# Mutating an antibody Fv against a Bacillaceae DUF1398 protein

The surface covered by this antibody centered on a loop of the target, a DUF1398 domain-containing protein from Bacillaceae, and on the helix that followed it. The patch offered leucine, proline and phenylalanine side chains, exposed backbone groups and an acidic edge. A smaller patch lay nearby, where another helix ran into a loop.

Target sequence: MFMSNQPTVKALHEIIERRSTGKTSFAEFLEELAAIGIIQYDIDVATGQATYKGGGSELKTEPQVNFVISNQFNRNKALETIANITLPFLDFLKEIANAGIITYTVNITEKKAIYMGVNGDQIVEPLKI

Starting heavy and light variable domains: VH: QVQLQESGPGLVKPSETLSLTCTVSGFSINDGGWHWVRQAPGKGLEWLGVIYKNGLTKYNTPFTSRLTISVDTSKNQFSLKLSSVTAADTAVYYCARNDGQYIDHWGQGTLVTVSS VL: EIVLTQSPDFQSVTPKEKVTITCRASQSVLGFLHWYQQKPDQSPKLLIKHASILESGIPSRFSGSGSGTDFTLTINSLEAEDAATYYCQQFLTGPLTFGQGTKLEIK

Backbone model:
Amino acid sequence: MFMSNQPTVKALHEIIERRSTGKTSFAEFLEELAAIGIIQYDIDVATGQATYKGGGSELKTEPQVNFVISNQFNRNKALETIANITLPFLDFLKEIANAGIITYTVNITEKKAIYMGVNGDQIVEPLKI
Amino acid sequence: QVQLQESGPGLVKPSETLSLTCTVSGFSINDGGWHWVRQAPGKGLEWLGVIYKNGLTKYNTPFTSRLTISVDTSKNQFSLKLSSVTAADTAVYYCARNDGQYIDHWGQGTLVTVSS
Amino acid sequence: EIVLTQSPDFQSVTPKEKVTITCRASQSVLGFLHWYQQKPDQSPKLLIKHASILESGIPSRFSGSGSGTDFTLTINSLEAEDAATYYCQQFLTGPLTFGQGTKLEIK
Repeated sequence: MFMSNQPTVKALHEIIERRSTGKTSFAEFLEELAAIGIIQYDIDVATGQATYKGGGSELKTEPQVNFVISNQFNRNKALETIANITLPFLDFLKEIANAGIITYTVNITEKKAIYMGVNGDQIVEPLKI
Repeated sequence: QVQLQESGPGLVKPSETLSLTCTVSGFSINDGGWHWVRQAPGKGLEWLGVIYKNGLTKYNTPFTSRLTISVDTSKNQFSLKLSSVTAADTAVYYCARNDGQYIDHWGQGTLVTVSS
Repeated sequence: EIVLTQSPDFQSVTPKEKVTITCRASQSVLGFLHWYQQKPDQSPKLLIKHASILESGIPSRFSGSGSGTDFTLTINSLEAEDAATYYCQQFLTGPLTFGQGTKLEIK
């Protein structure tokens, strides 16, 4: 379903607020997103900005940082960092930025995290929900 | 049952190296992050650093030249070495763990006094 | 470095009263703000994670709220055993930092 009107944007903000204030688990957050037609969201590694996508429309959060992305993809460094998913969020972003990752996607429908490198290579990991 | 336990000398001379070990039981040291936090008498909590698997370490800025955190996976232990200590390093030292993005377990703490 | 400033530094309180402790971050920490209780001569103990999620085994009189830069810990009916120092702590980015602490004492 393509959703581009104000009620969908309001619902998305409420879902994000509930998640950010601890009222939902990650799994519940994804279920709420799916219920309003969000199929994925992307994280811009340089800025921490999230883009929620569904039905041809999108909503972006505010950027938080301005990290430099390495111009060389380092698969081993990226894999080592992804294995340490309990790093503080911005430390995680900085480390994968240093490995040449430009975005990562939480694909809600396919239950995957997809990390995109500067060279076009990908690392695909299953979501743990 | 104790899950994290600090051990090491309670008295260290100025200019020497403070060395502590945290023994972890009930959890694998290959999961999560492993922290050292200290508290000077009558003062607040001060984060020193963390080690994650594969040896990734992060240190608080004032300690980058003096602090080493390391892991011994065969003993399920991690350690702190703080070189060139002064009286300002007198504190209770805690080891701690994060498995989510919050510290969820603390050791009992051990007092280390820096004195002649 | 993200500085966390708690208020008040100290409060003398009567049992059964409502107590509010605030934590202000120098920049947004999103929901990566946690509360710890430290009783005299004990290790810190996790009370509340992600601003508002009560840790298992913590009495329901404790609650937390807030996001971004302004956070509140509330004790709705203080008990004598709640005399302790309370710390907020951010886990958004290293170096990890704690608030300076709020000491509660029983009148």

All structures and outcomes described here were computed, and none came from a binding measurement. Residues are numbered sequentially along each chain. Each candidate was made from, and compared with, the best design up to that point, called the parent sequence.

## Light F91S

Benchmarked against the parent sequence, light F91S ranked lower for predicted binding. The phenylalanine in CDR-L3 had rested against target P88, a favorable pairing of an aromatic ring with a proline. The serine variant could not be placed reliably on the target, so the loss of that packing was only a plausible explanation. Light F91 was retained.

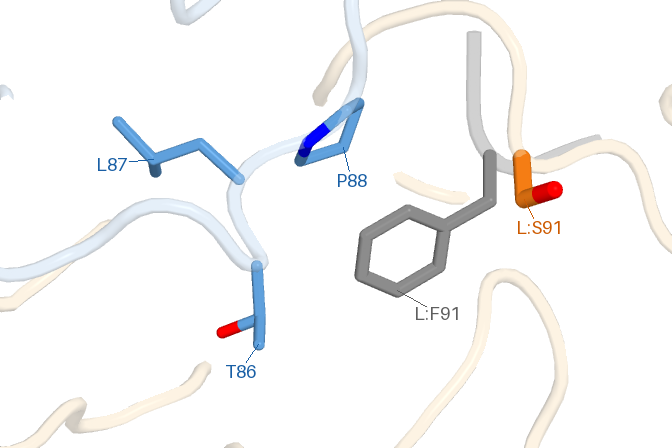
Light F91S is shown with the old side chain in gray, the new one in orange, and target T86, L87 and P88 in blue. The close-ups each come from a single predicted structure, whose polar contacts are dashed; a bond that most other predictions lack is treated as absent in the text.

## Light L30D

Light L30D, modelled against the target, gave essentially no change in predicted affinity. The leucine in CDR-L1 had packed against target Q64, whereas the aspartate only grazed target S20 and Q64. The original contact therefore appeared to contribute little, and the parent sequence stayed as it was.

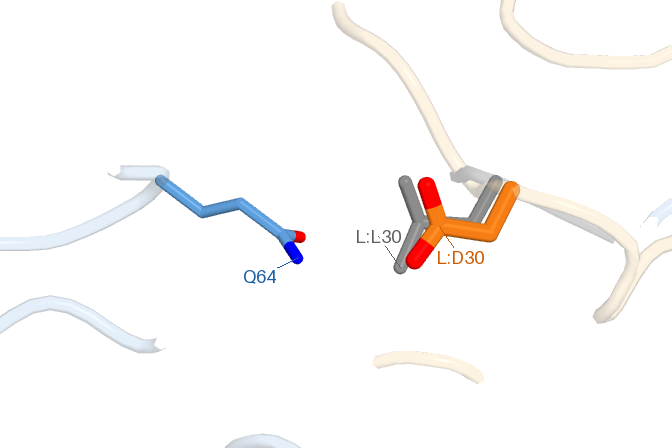
Light L30D is shown beside target Q64.

## Light G94T

The predicted interaction with the target benefited greatly from light G94T. The glycine in CDR-L3 had hydrogen-bonded to target D91 through its backbone. Threonine preserved that bond and added both a side-chain hydrogen bond and packing against the same aspartate. Elsewhere, heavy N98 gained a hydrogen bond to target T86.

Threonine carries a hydroxyl suited to a carboxylate and a methyl group able to fill adjacent space, which probably accounted for the gain. This candidate became the parent sequence.

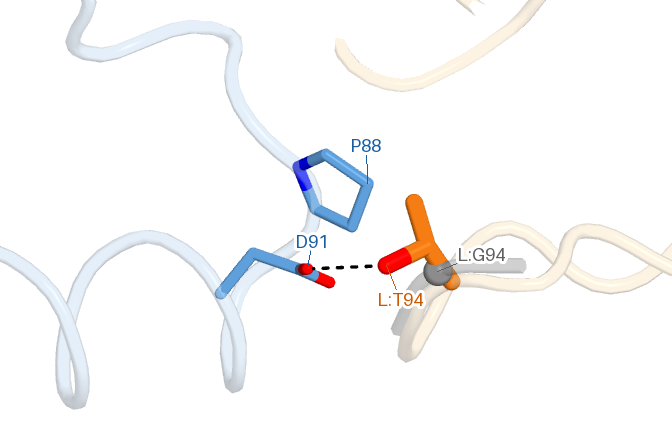
Light G94T is shown with target P88 and D91.

## Heavy K58Y

Given heavy K58Y, binding was expected to be about the same. The lysine in CDR-H2 had formed salt bridges with target D91 and E95. Tyrosine instead lay against target L87 and D91 and hydrogen-bonded to E95. The new contacts seemed to compensate for the lost charge pairing, but the mutation was not carried forward.

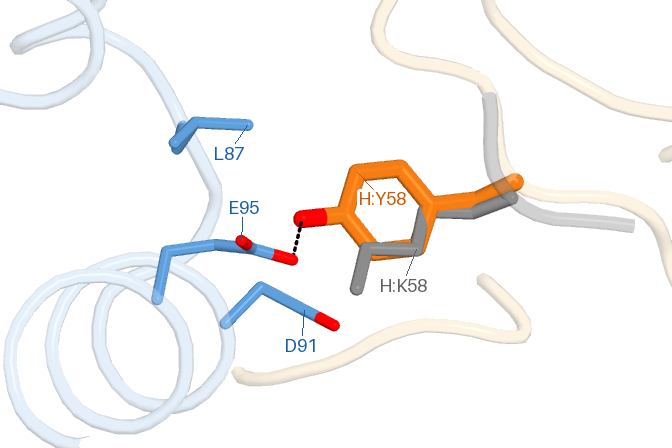
Heavy K58Y is shown with target L87, D91 and E95.

## Heavy G100I

With heavy G100I, predicted binding became much worse. Glycine and isoleucine alike made only glancing contact with target T86 from this CDR-H3 position, and the differences lay elsewhere. Heavy K53 lost its backbone hydrogen bond to target N84, while target T86 lost a hydrogen bond from heavy N98 and packing from heavy Q101.

New packing of light H50 on target G22 and light I53 on target K23 did not make up the difference. A branched side chain may have disturbed a loop shape that glycine permitted. The glycine was kept.

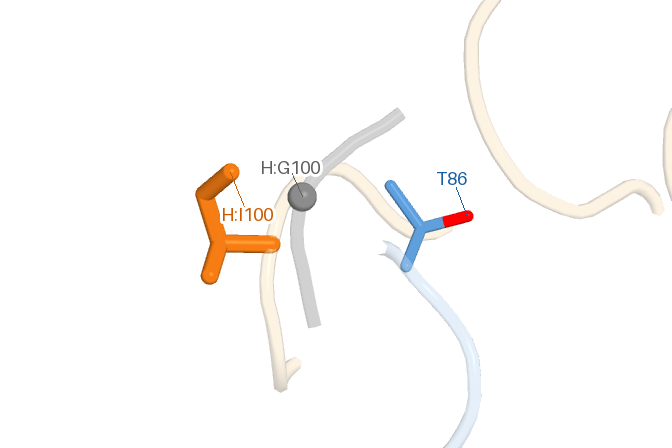
Heavy G100I is shown beside target T86.

## Heavy L56N

In the computational screen, heavy L56N was predicted to weaken binding sharply. The CDR-H2 leucine had packed against target L87 and E95, but asparagine offered only a hydrogen bond to E95. Heavy Y52, K53 and N98 also lost hydrogen bonds to the target loop, although heavy Q101 gained one to the backbone of target I85. Nonpolar cover for target L87 apparently mattered more than the added polar contacts, and the leucine stayed.

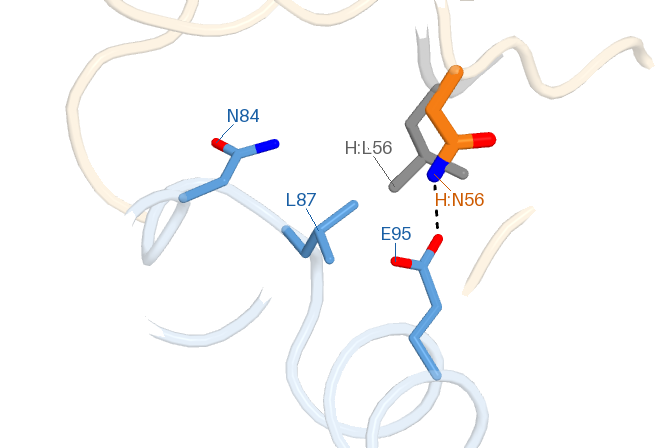
Heavy L56N is shown with target N84, L87 and E95.

## Heavy Y52K

Compared with the parent sequence, heavy Y52K ranked far lower for predicted binding. The CDR-H2 tyrosine had spread across target N84, T86 and L87 and hydrogen-bonded to the T86 backbone. No dependable arrangement emerged for the lysine variant, leaving its contacts unknown. A flexible, charged chain was presumably a poor substitute for the broad ring, and the candidate was set aside.

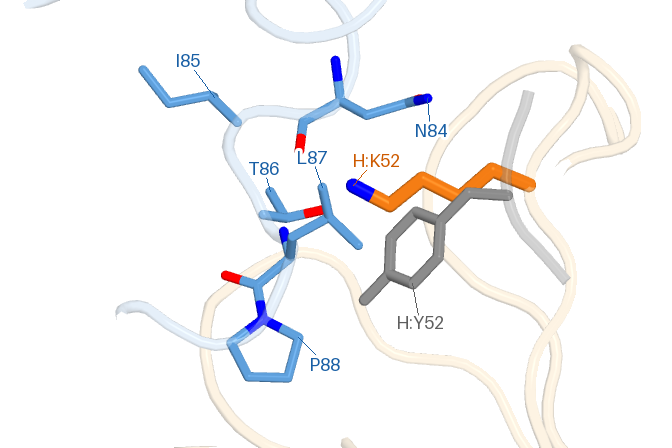
Heavy Y52K, laid onto the pose of the parent sequence, is shown with target N84, I85, T86, L87 and P88.

## Light T93I

Light T93I, assessed against the target, showed a large loss in computed affinity. The CDR-L3 threonine had packed against target L90 and hydrogen-bonded to target D91. Isoleucine kept the packing but had no hydroxyl for the bond, which suggested that the polar contact was the valuable one. Contacts from heavy N98 and Q101 to target T86, and from light S52 to target T21, also disappeared and may have added to the cost. Light T93 was retained.

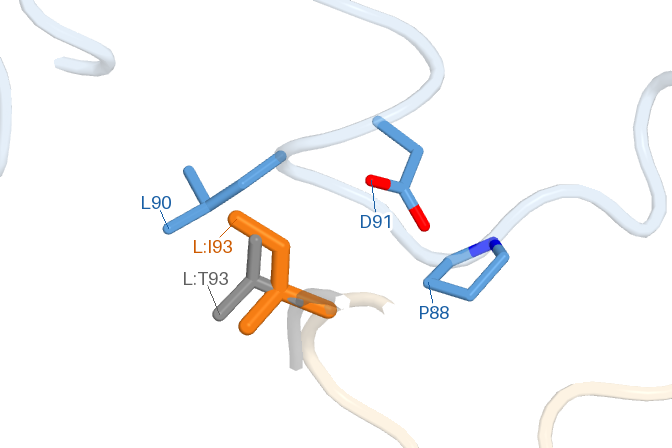
Light T93I is shown with target P88, L90 and D91.

## Light I53T

The modelled interaction benefited from light I53T. This CDR-L2 position faced the smaller patch, where isoleucine had leaned on target G22. Threonine replaced that packing with a hydrogen bond to the G22 backbone. Because glycine presents little besides its backbone, a small polar partner plausibly suited it better. The mutation joined light G94T in the parent sequence.

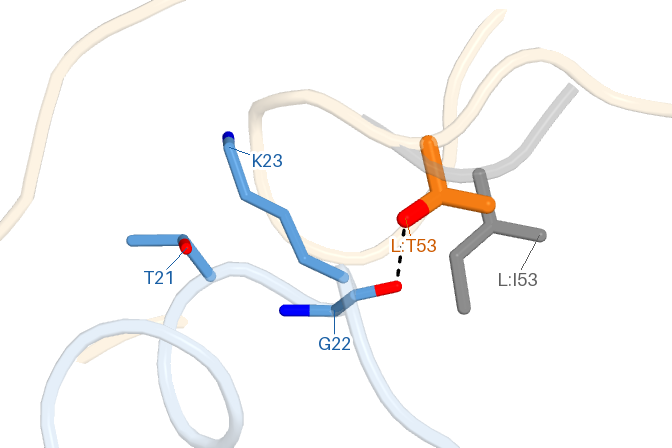
Light I53T is shown with target T21, G22 and K23.

## Heavy Y52T

Given heavy Y52T, binding was expected to be greatly diminished. Threonine still touched target N84 and L87 and made a hydrogen bond to N84, but it lacked the tyrosine's packing and hydrogen bond at target T86. Heavy N54 picked up contacts with target E80 and N84, while heavy K53, heavy Q101 and light S52 lost contacts.

Taken with heavy Y52K, this result suggested that the position needed the size and reach of tyrosine, and that a hydroxyl alone was insufficient. The parent sequence was unchanged.

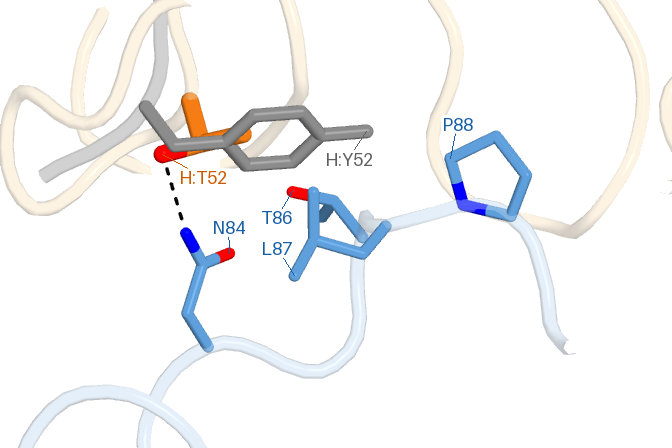
Heavy Y52T is shown with target N84, T86, L87 and P88.

## Heavy Q101K

With heavy Q101K, predicted binding stayed roughly where it was. The CDR-H3 glutamine had packed against target T86 and hydrogen-bonded to the backbone of target L87. Lysine gave up the packing but bonded to the backbones of target I85 and L87. Either long hydrogen-bond donor seemed adequate, and glutamine remained in place.

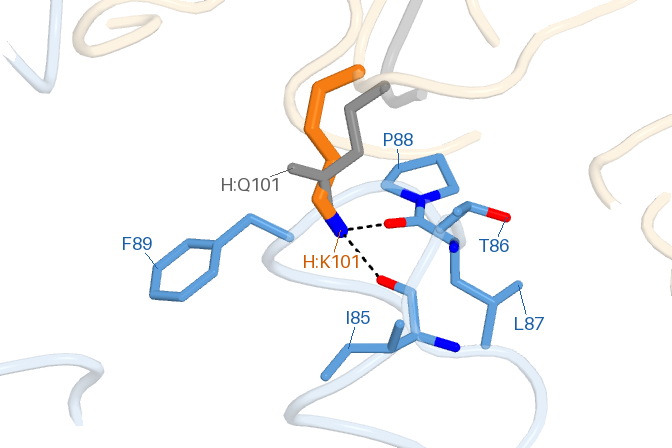
Heavy Q101K is shown with target I85, T86, L87, P88 and F89.

## Light T94G

In the screen, light T94G was predicted to weaken binding. The return to glycine left the backbone bond to target D91 intact but removed the side-chain bond and packing. Heavy Y52 and Q101 also lost contacts with target T86. The reversal supported the earlier reading of this position, now in the presence of light T53, and light T94 was kept.

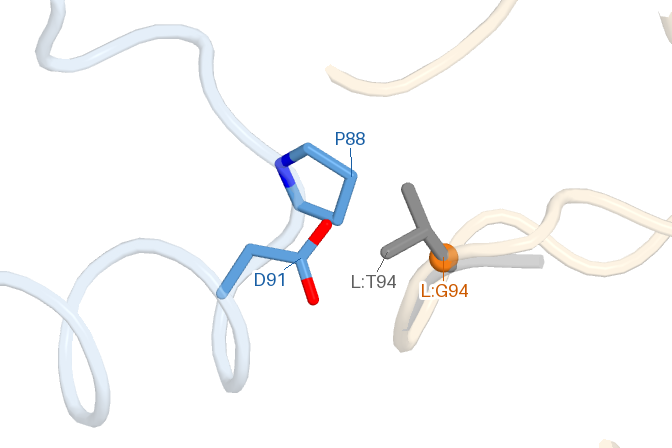
Light T94G is shown with target P88 and D91.

## Heavy K53V

Set against the parent sequence, heavy K53V ranked lower for predicted binding. The CDR-H2 lysine had bonded to target N84 through its backbone, whereas valine made no persistent contact. Heavy Y52 lost its hydrogen bond to the backbone of target T86, and heavy Q101 lost its packing there. Since valine has the same backbone groups, the effect was probably indirect, perhaps a shift in the loop caused by its branching. The mutation was dropped.

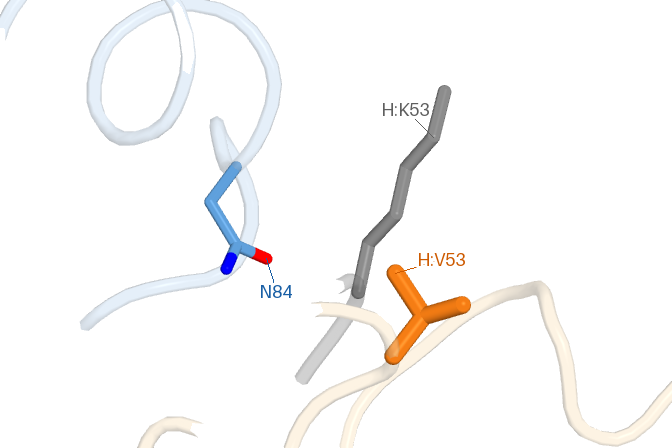
Heavy K53V is shown beside target N84.

## Light L92G

Light L92G, modelled against the target, gave a gain in predicted affinity. The CDR-L3 leucine had packed against target F89 and L90 and made backbone-to-backbone hydrogen bonds with both. Glycine kept only the bond to L90. Meanwhile, heavy Q101 exchanged its packing at target T86 for packing at P88 and a bond to the F89 backbone, and heavy L56 reached target N84. Light S52 and T53 lost their bonds to the backbones of target T21 and G22, respectively.

The local contacts did not explain the gain, although removing the side chain may have let the heavy chain settle more favorably. This candidate became the parent sequence.

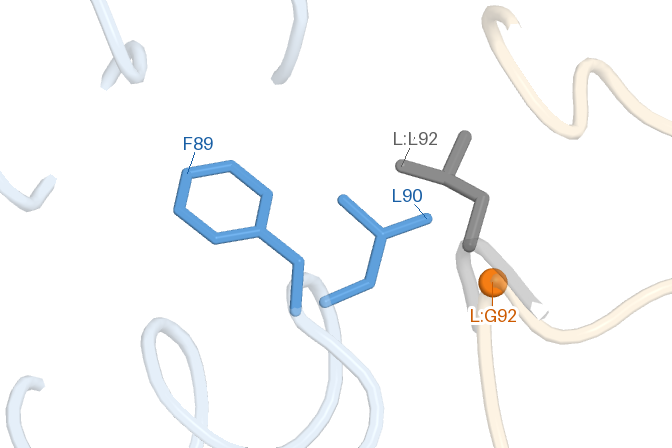
Light L92G is shown with target F89 and L90.

## The resulting design

The best design overall carried light I53T/L92G/G94T and ranked far above the start for predicted binding.

Its sequence was: VH: QVQLQESGPGLVKPSETLSLTCTVSGFSINDGGWHWVRQAPGKGLEWLGVIYKNGLTKYNTPFTSRLTISVDTSKNQFSLKLSSVTAADTAVYYCARNDGQYIDHWGQGTLVTVSS VL: EIVLTQSPDFQSVTPKEKVTITCRASQSVLGFLHWYQQKPDQSPKLLIKHASTLESGIPSRFSGSGSGTDFTLTINSLEAEDAATYYCQQFGTTPLTFGQGTKLEIK

The interface was modelled with confidence. In this complex, light T53 hydrogen-bonded to target K23 and the backbone of target T21, so its exact partners varied between models. Light H50 also engaged that patch, and heavy D31 formed a salt bridge with target K128.

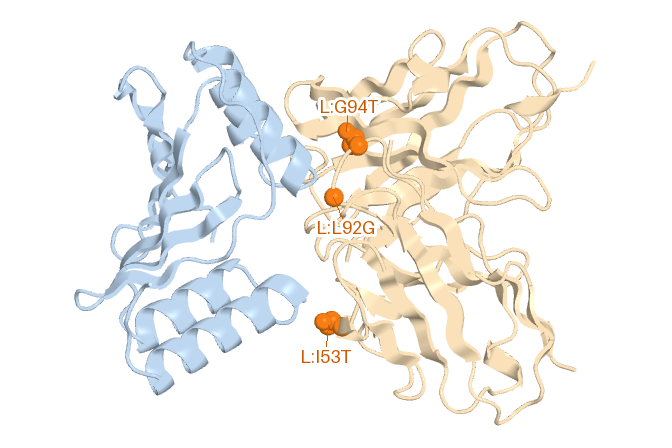
The whole complex is shown with the target in pale blue, the antibody in pale orange, and light I53T/L92G/G94T marked by orange spheres.

## What this target wants from a binder

The predictions favored aromatic and nonpolar cover for the target loop from N84 to P88, supplied by tyrosine at heavy 52, leucine at heavy 56 and phenylalanine at light 91. They favored threonines at light 93 and 94 as hydrogen-bond partners for target D91, and another at light 53 facing target T21 to K23. Glycine was preferred to the bulky alternatives tried at light 92 and heavy 100.

There was more latitude at light 30, heavy 58 and heavy 101, which tolerated aspartate, tyrosine and lysine, respectively. The predictions argued against small polar or charged replacements for heavy Y52, heavy L56 and light F91, against branched nonpolar side chains at heavy 53 and 100, and against removing the hydroxyl groups that met target D91.